# Side-chain swaps in a minibinder against the esterase YjcH

The starting design was an 88-residue minibinder against the putative acetyl esterase YjcH from an unclassified Geomicrobium.

Target sequence: MFSPYVDDTLLSLVANSDDLHRFTVYHTLGNKENEVKATDGRILDFVTMNEQLHAALDGTLKHYQYKVIEAGNHTWFTWAPELPHALDYHWS

Starting design: NNSSTFTFGLLLNPVTGDLVVTLIEVEASGDRIHLFSVQLNPGDPDVDDFVDELIDTILKKAKKSKKKGKALKKAAKKLKKAIKKFLQ

The binder's third strand formed backbone hydrogen bonds with the target's Phe2 and Thr24, while its first helix lay across the target's Trp76, Leu83, Pro84 and Leu87. A binder loop reached the target's Tyr5 and Thr39, and several binder side chains gathered around the target's Trp91.

Every structure and binding outcome here was computed, not measured. Each variant was built on and compared with the reference, the best design up to that point.

## F50V

The F50V variant's predicted grip was about as tight as before. In the binder's first helix, Phe50 had rested against the target's Trp76 and Phe77. The smaller valine reached only Trp76, suggesting that the aromatic ring was dispensable. The swap was not kept.

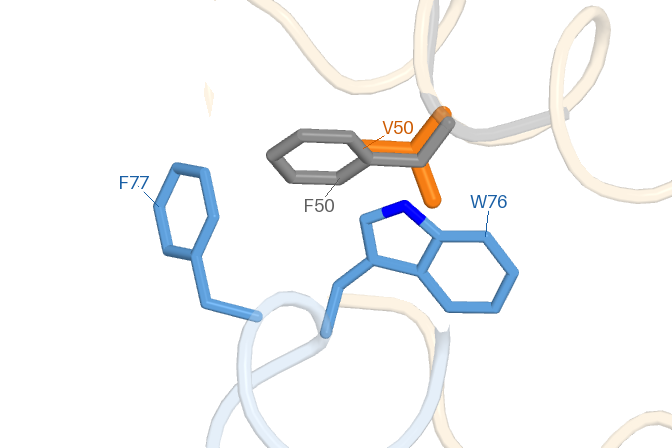
F50V beside the target's Trp76 and Phe77, with the old side chain gray, the new one orange and target residues blue. Here and below, any dashes link polar atoms that lie close in one sampled model; the description keeps to bonds found in a majority of the models.

## E53K and I58M

The E53K, I58M variant was predicted to engage the target less strongly than the reference did. On the binder's first helix, Lys53 still leaned on the target's Trp76 but lost glutamate's hydrogen bond, plausibly because lysine cannot accept one from the indole NH. Binder Ile58 had grazed the target's Leu87, whereas methionine made no lasting contact. Either swap could have been responsible, and both were dropped.

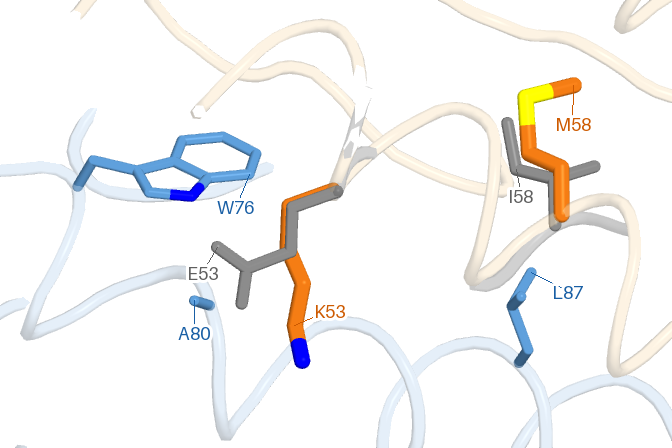
E53K and I58M with the target's Trp76, Ala80 and Leu87.

## P14L and F50A

Together, P14L and F50A sharply reduced predicted affinity and were discarded. The backbone of binder loop residue Pro14 had hydrogen-bonded to the target's Thr39, and binder Phe50 had covered the target's Trp76 and Phe77. Leucine could loosen the loop and alanine offers little surface, but the variant could not be placed reliably, so these remain guesses.

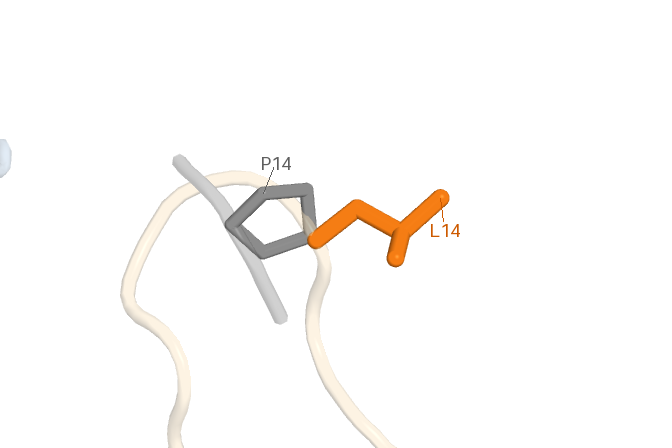
P14L with the variant laid onto the reference pose, where no target residue was near enough to draw.

## F6W and E27W

With F6W and E27W, the modelled grip was looser than before. In the binder's first strand, Trp6 settled against the target's Trp91, which phenylalanine had only brushed. Binder loop residue 27 lost its faint touch on the target's Lys62. Binder Glu25 also lost its hydrogen bond to Trp91, and binder Asp31 its salt bridge to the target's Arg22. The added bulk may have disturbed these neighbors, and neither swap was kept.

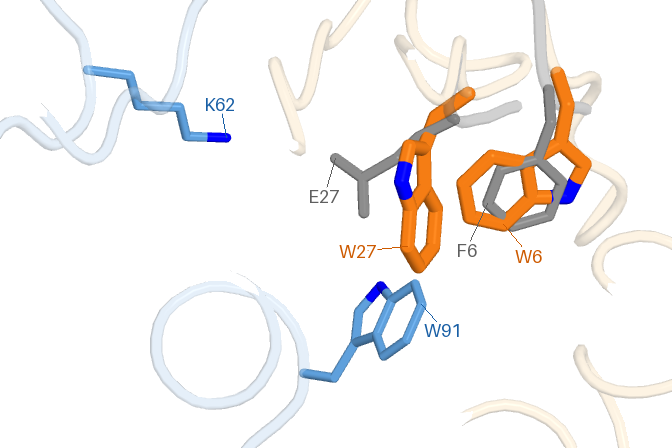
F6W and E27W with the target's Lys62 and Trp91.

## F50Q and T57R

The F50Q, T57R variant was predicted to engage the target far less strongly than the reference did, and was rejected. Both positions lay on the binder's first helix, where Thr57 had nestled against the target's Leu83 and Pro84. A long, charged arginine might fit that nonpolar patch poorly. However, no trustworthy pose emerged, and glutamine's effect at position 50 could not be separated out.

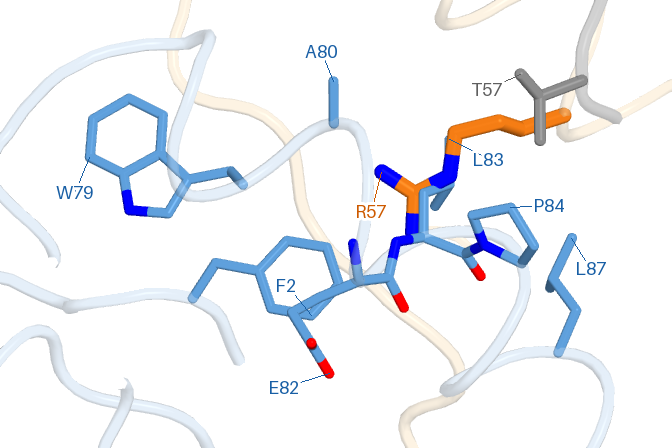
T57R with the variant laid onto the reference pose, among target residues including Trp79, Leu83, Pro84 and Leu87.

## V15L

The V15L swap was roughly neutral for computed affinity and was set aside. Like valine, leucine in this binder loop touched the target's Tyr5 and kept the backbone hydrogen bonds to Thr39, although binder Thr16 lost contact with Tyr5. Main-chain bonding may explain why a similar side chain served equally well.

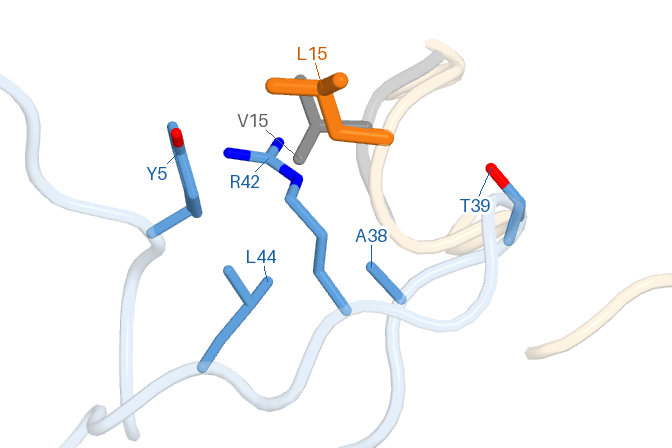
V15L near the target's Tyr5, Ala38, Thr39, Arg42 and Leu44.

## L35N

The L35N variant's expected grip was no tighter or looser than before. Leu35, in the binder's third strand, had lain against the target's Leu87, His90 and Trp91. Asparagine kept a backbone bond to His90 but met the target's Phe23 and paired with Thr24, suggesting that the strand had shifted. Binder Leu23 and Glu25 gained packing on Trp91, perhaps offsetting the lost salt bridges of binder Asp31. The reference stayed unchanged.

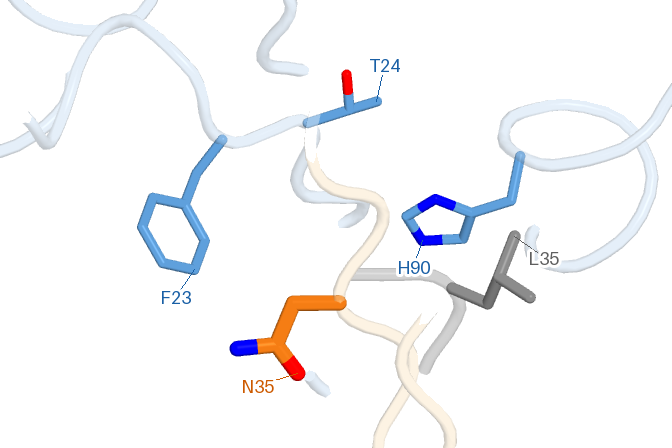
L35N with the old binder laid onto the new pose, beside the target's Phe23, Thr24 and His90.

## E25R

The E25R variant was predicted to engage the target less strongly than the reference did. Glu25, in the binder's second strand, had hydrogen-bonded to the target's Trp91. Arginine instead lay against that residue and bonded to the backbone of the target's His90, while binder Ser65 gained contacts with Trp91. The loss despite these additions suggested that an acidic hydrogen-bond acceptor suited the site better. Glutamate stayed.

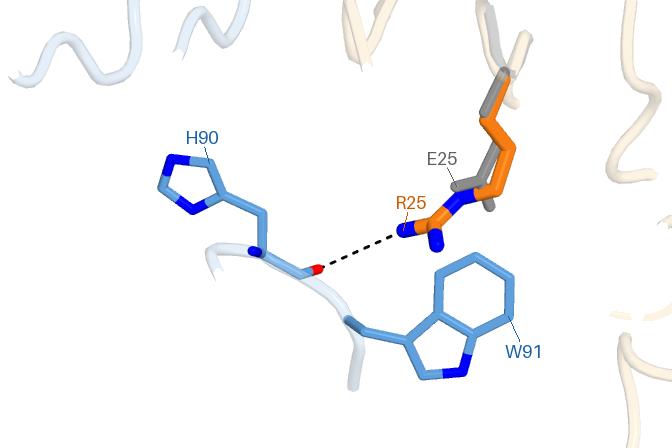
E25R beside the target's His90 and Trp91.

## D18R

The D18R swap left predicted affinity about the same and was not adopted. Asp18, in the binder's second strand, had hydrogen-bonded to the target's His74, whereas arginine only skimmed His74 and Trp79. Tolerance of a charge reversal suggested that this bond contributed little.

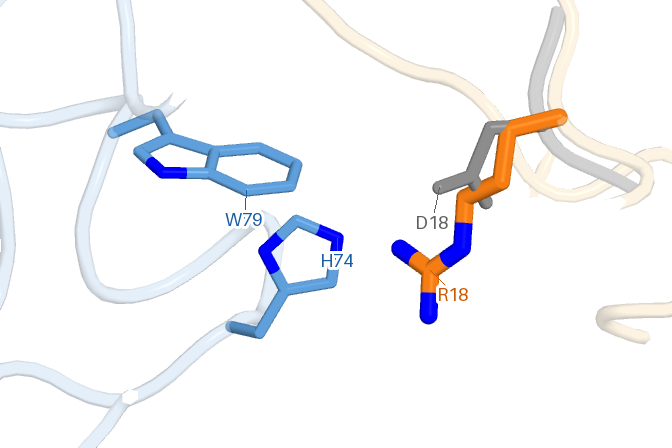
D18R beside the target's His74 and Trp79.

## L40M

The L40M variant's modelled grip matched that of the reference. In the binder's third strand, methionine rested on the target's Trp76 as leucine had, so either nonpolar chain apparently sufficed. Leucine was retained.

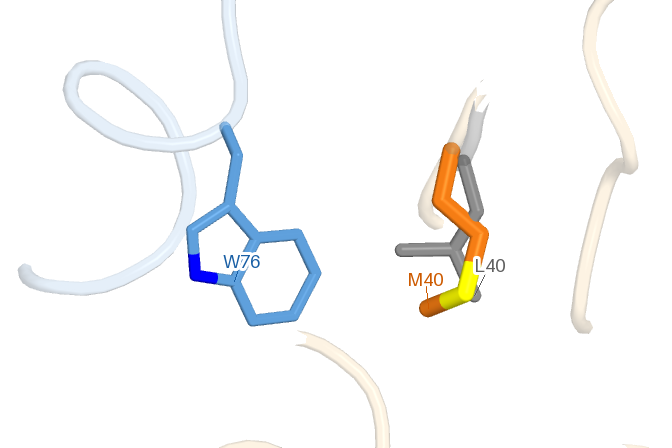
L40M against the target's Trp76.

## R32H and E53D

The R32H, E53D variant was predicted to engage the target less strongly than the reference did. In a binder loop, His32 preserved arginine's backbone bonds to the target's Arg22 and Thr24 and its packing on Phe23. The shorter binder Asp53 still bonded to the target's Trp76. These contacts did not explain the decline, though binder Val38 and Leu54 lost touch with the target's Trp79 and Leu83, respectively. Both swaps were dropped.

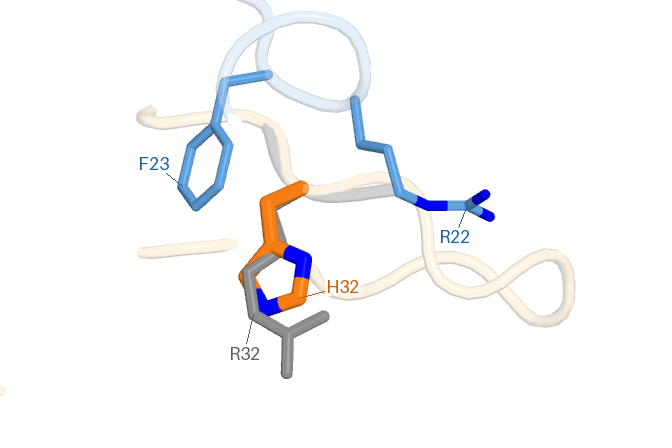
R32H beside the target's Arg22 and Phe23.

## E25K and E53Y

Combining E25K with E53Y greatly reduced computed affinity. Binder Lys25 lost the hydrogen bond to the target's Trp91 and found no stable partner. Binder Tyr53 spread over the target's Trp76, Ala80 and Leu83, but its hydrogen bond went to the Ala80 backbone instead of Trp76. Losing both glutamate bonds to tryptophans may have outweighed the extra packing. Neither swap was kept.

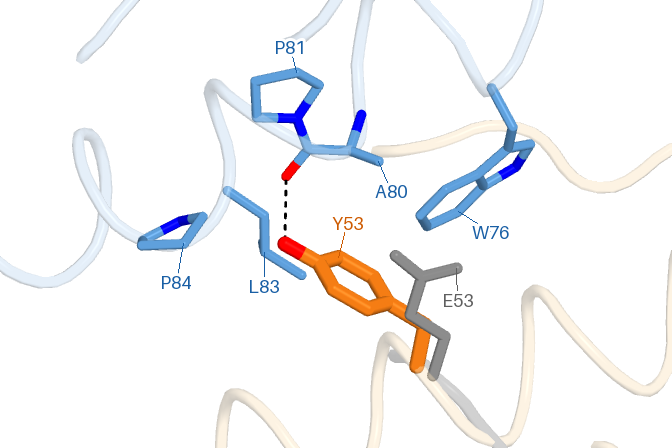
E53Y among the target's Trp76, Ala80, Pro81, Leu83 and Pro84.

## F6V

The F6V variant's predicted grip was looser than before. Binder Phe6 had only brushed the target's Trp91, and valine made no persistent contact. So small a change hardly explained the result, though the ring may also have supported the binder's own fold. Phenylalanine stayed.

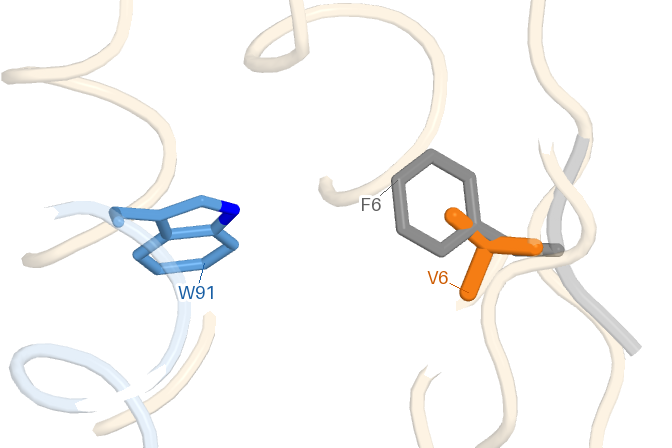
F6V near the target's Trp91.

## V38T and F50N

The V38T, F50N variant was predicted to engage the target more strongly than the reference did, and replaced it. In the binder's third strand, Thr38 kept valine's contacts with the target's Phe2 and Trp76 but not Trp79. Binder Asn50 gave up the target's Phe77 while both touching and hydrogen-bonding to Trp76. That bond may have helped, but neither swap was tested alone.

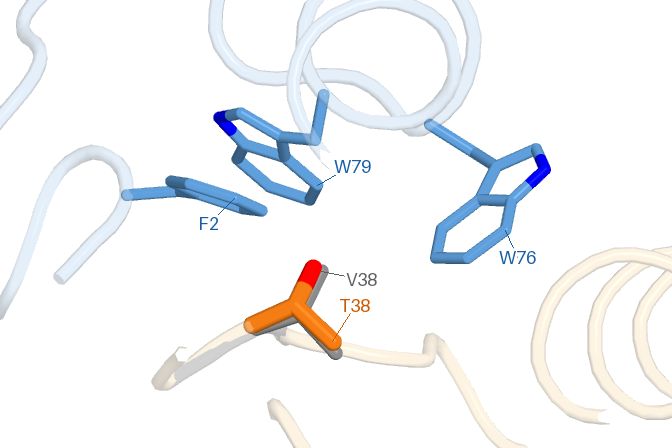
V38T beside the target's Phe2, Trp76 and Trp79.

## S29D

The S29D swap enhanced predicted affinity and joined the reference. Binder loop residue Ser29 had made a backbone hydrogen bond to the target's Arg22. Aspartate held no steady contact, and binder Gly30 took over that role. Binder Arg32 gained a hydrogen bond to the target's Thr24 and binder Leu23 reached the target's Trp91, while binder Asp31 lost its salt bridges. The benefit was probably indirect, perhaps from a rearranged loop.

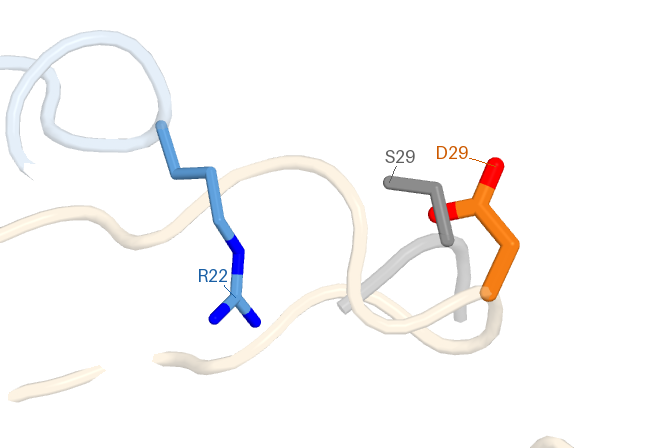
S29D near the target's Arg22.

## F8V and S65N

With F8V and S65N, the modelled grip was tighter than before, and both swaps were carried forward. Position 8, in the binder's first strand, had no lasting target contact with either side chain. In a binder loop, Ser65 had grazed the target's Trp91, and the longer asparagine hydrogen-bonded to its backbone. Binder Lys61 lost its own bond to that backbone but gained packing on the target's Asp88. Asn65 offered the more visible explanation, though an internal effect of Val8 remained possible.

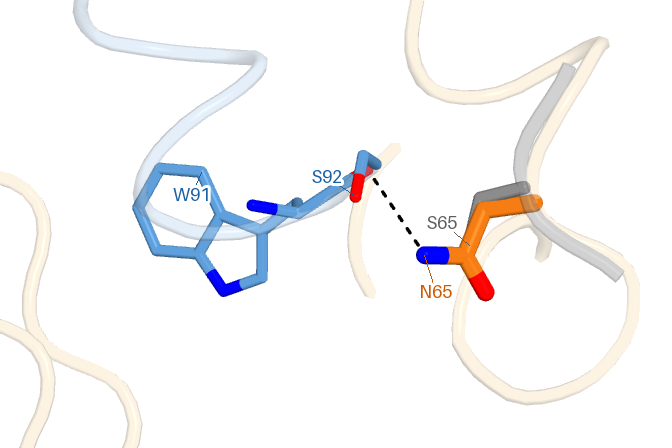
S65N beside the target's Trp91 and Ser92.

## What the target wants from a binder

The best design carried F8V, S29D, V38T, F50N and S65N. It was predicted to bind far better than the start, with a confidently modelled interface.

Final design: NNSSTFTVGLLLNPVTGDLVVTLIEVEADGDRIHLFSTQLNPGDPDVDDNVDELIDTILKKAKKNKKKGKALKKAAKKLKKAIKKFLQ

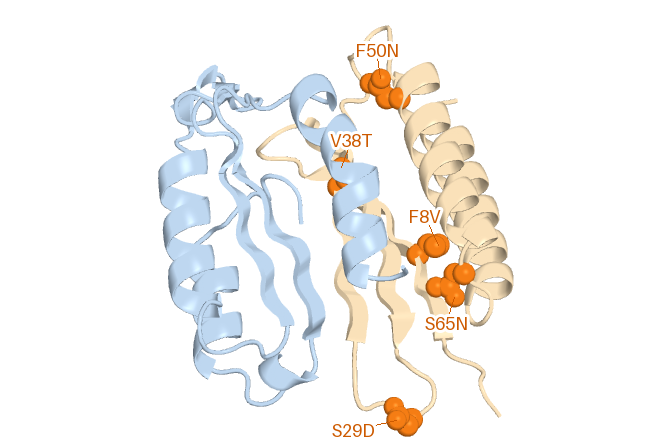
The final complex, with the target pale blue, the binder pale orange and side chains changed from the start shown as orange spheres.

The predictions favored a binder anchored by backbone hydrogen bonds, from positions 33, 35 and 37 to the target's Arg22, Thr24 and Phe2, and from positions 14 and 15 to Thr39. Binder Phe36, Leu54, Thr57 and Ile58 covered the target's nonpolar patch around Leu83 and Leu87, with binder Lys61 forming a salt bridge to the target's Asp88.

At the target's Trp76 and Trp91, the models favored packing combined with polar partners. Binder Leu40, Asn50 and Glu53 served Trp76, while Phe6, Leu23, Glu25 and Asn65 served Trp91. Aspartate was preferred to serine at binder position 29, and positions 15, 18, 35 and 40 tolerated the alternatives tried.

The predictions argued most directly against arginine at binder position 25 and valine at position 6. Replacing binder Pro14, Glu53 or Thr57 also looked risky, although those swaps were only ever tested alongside others.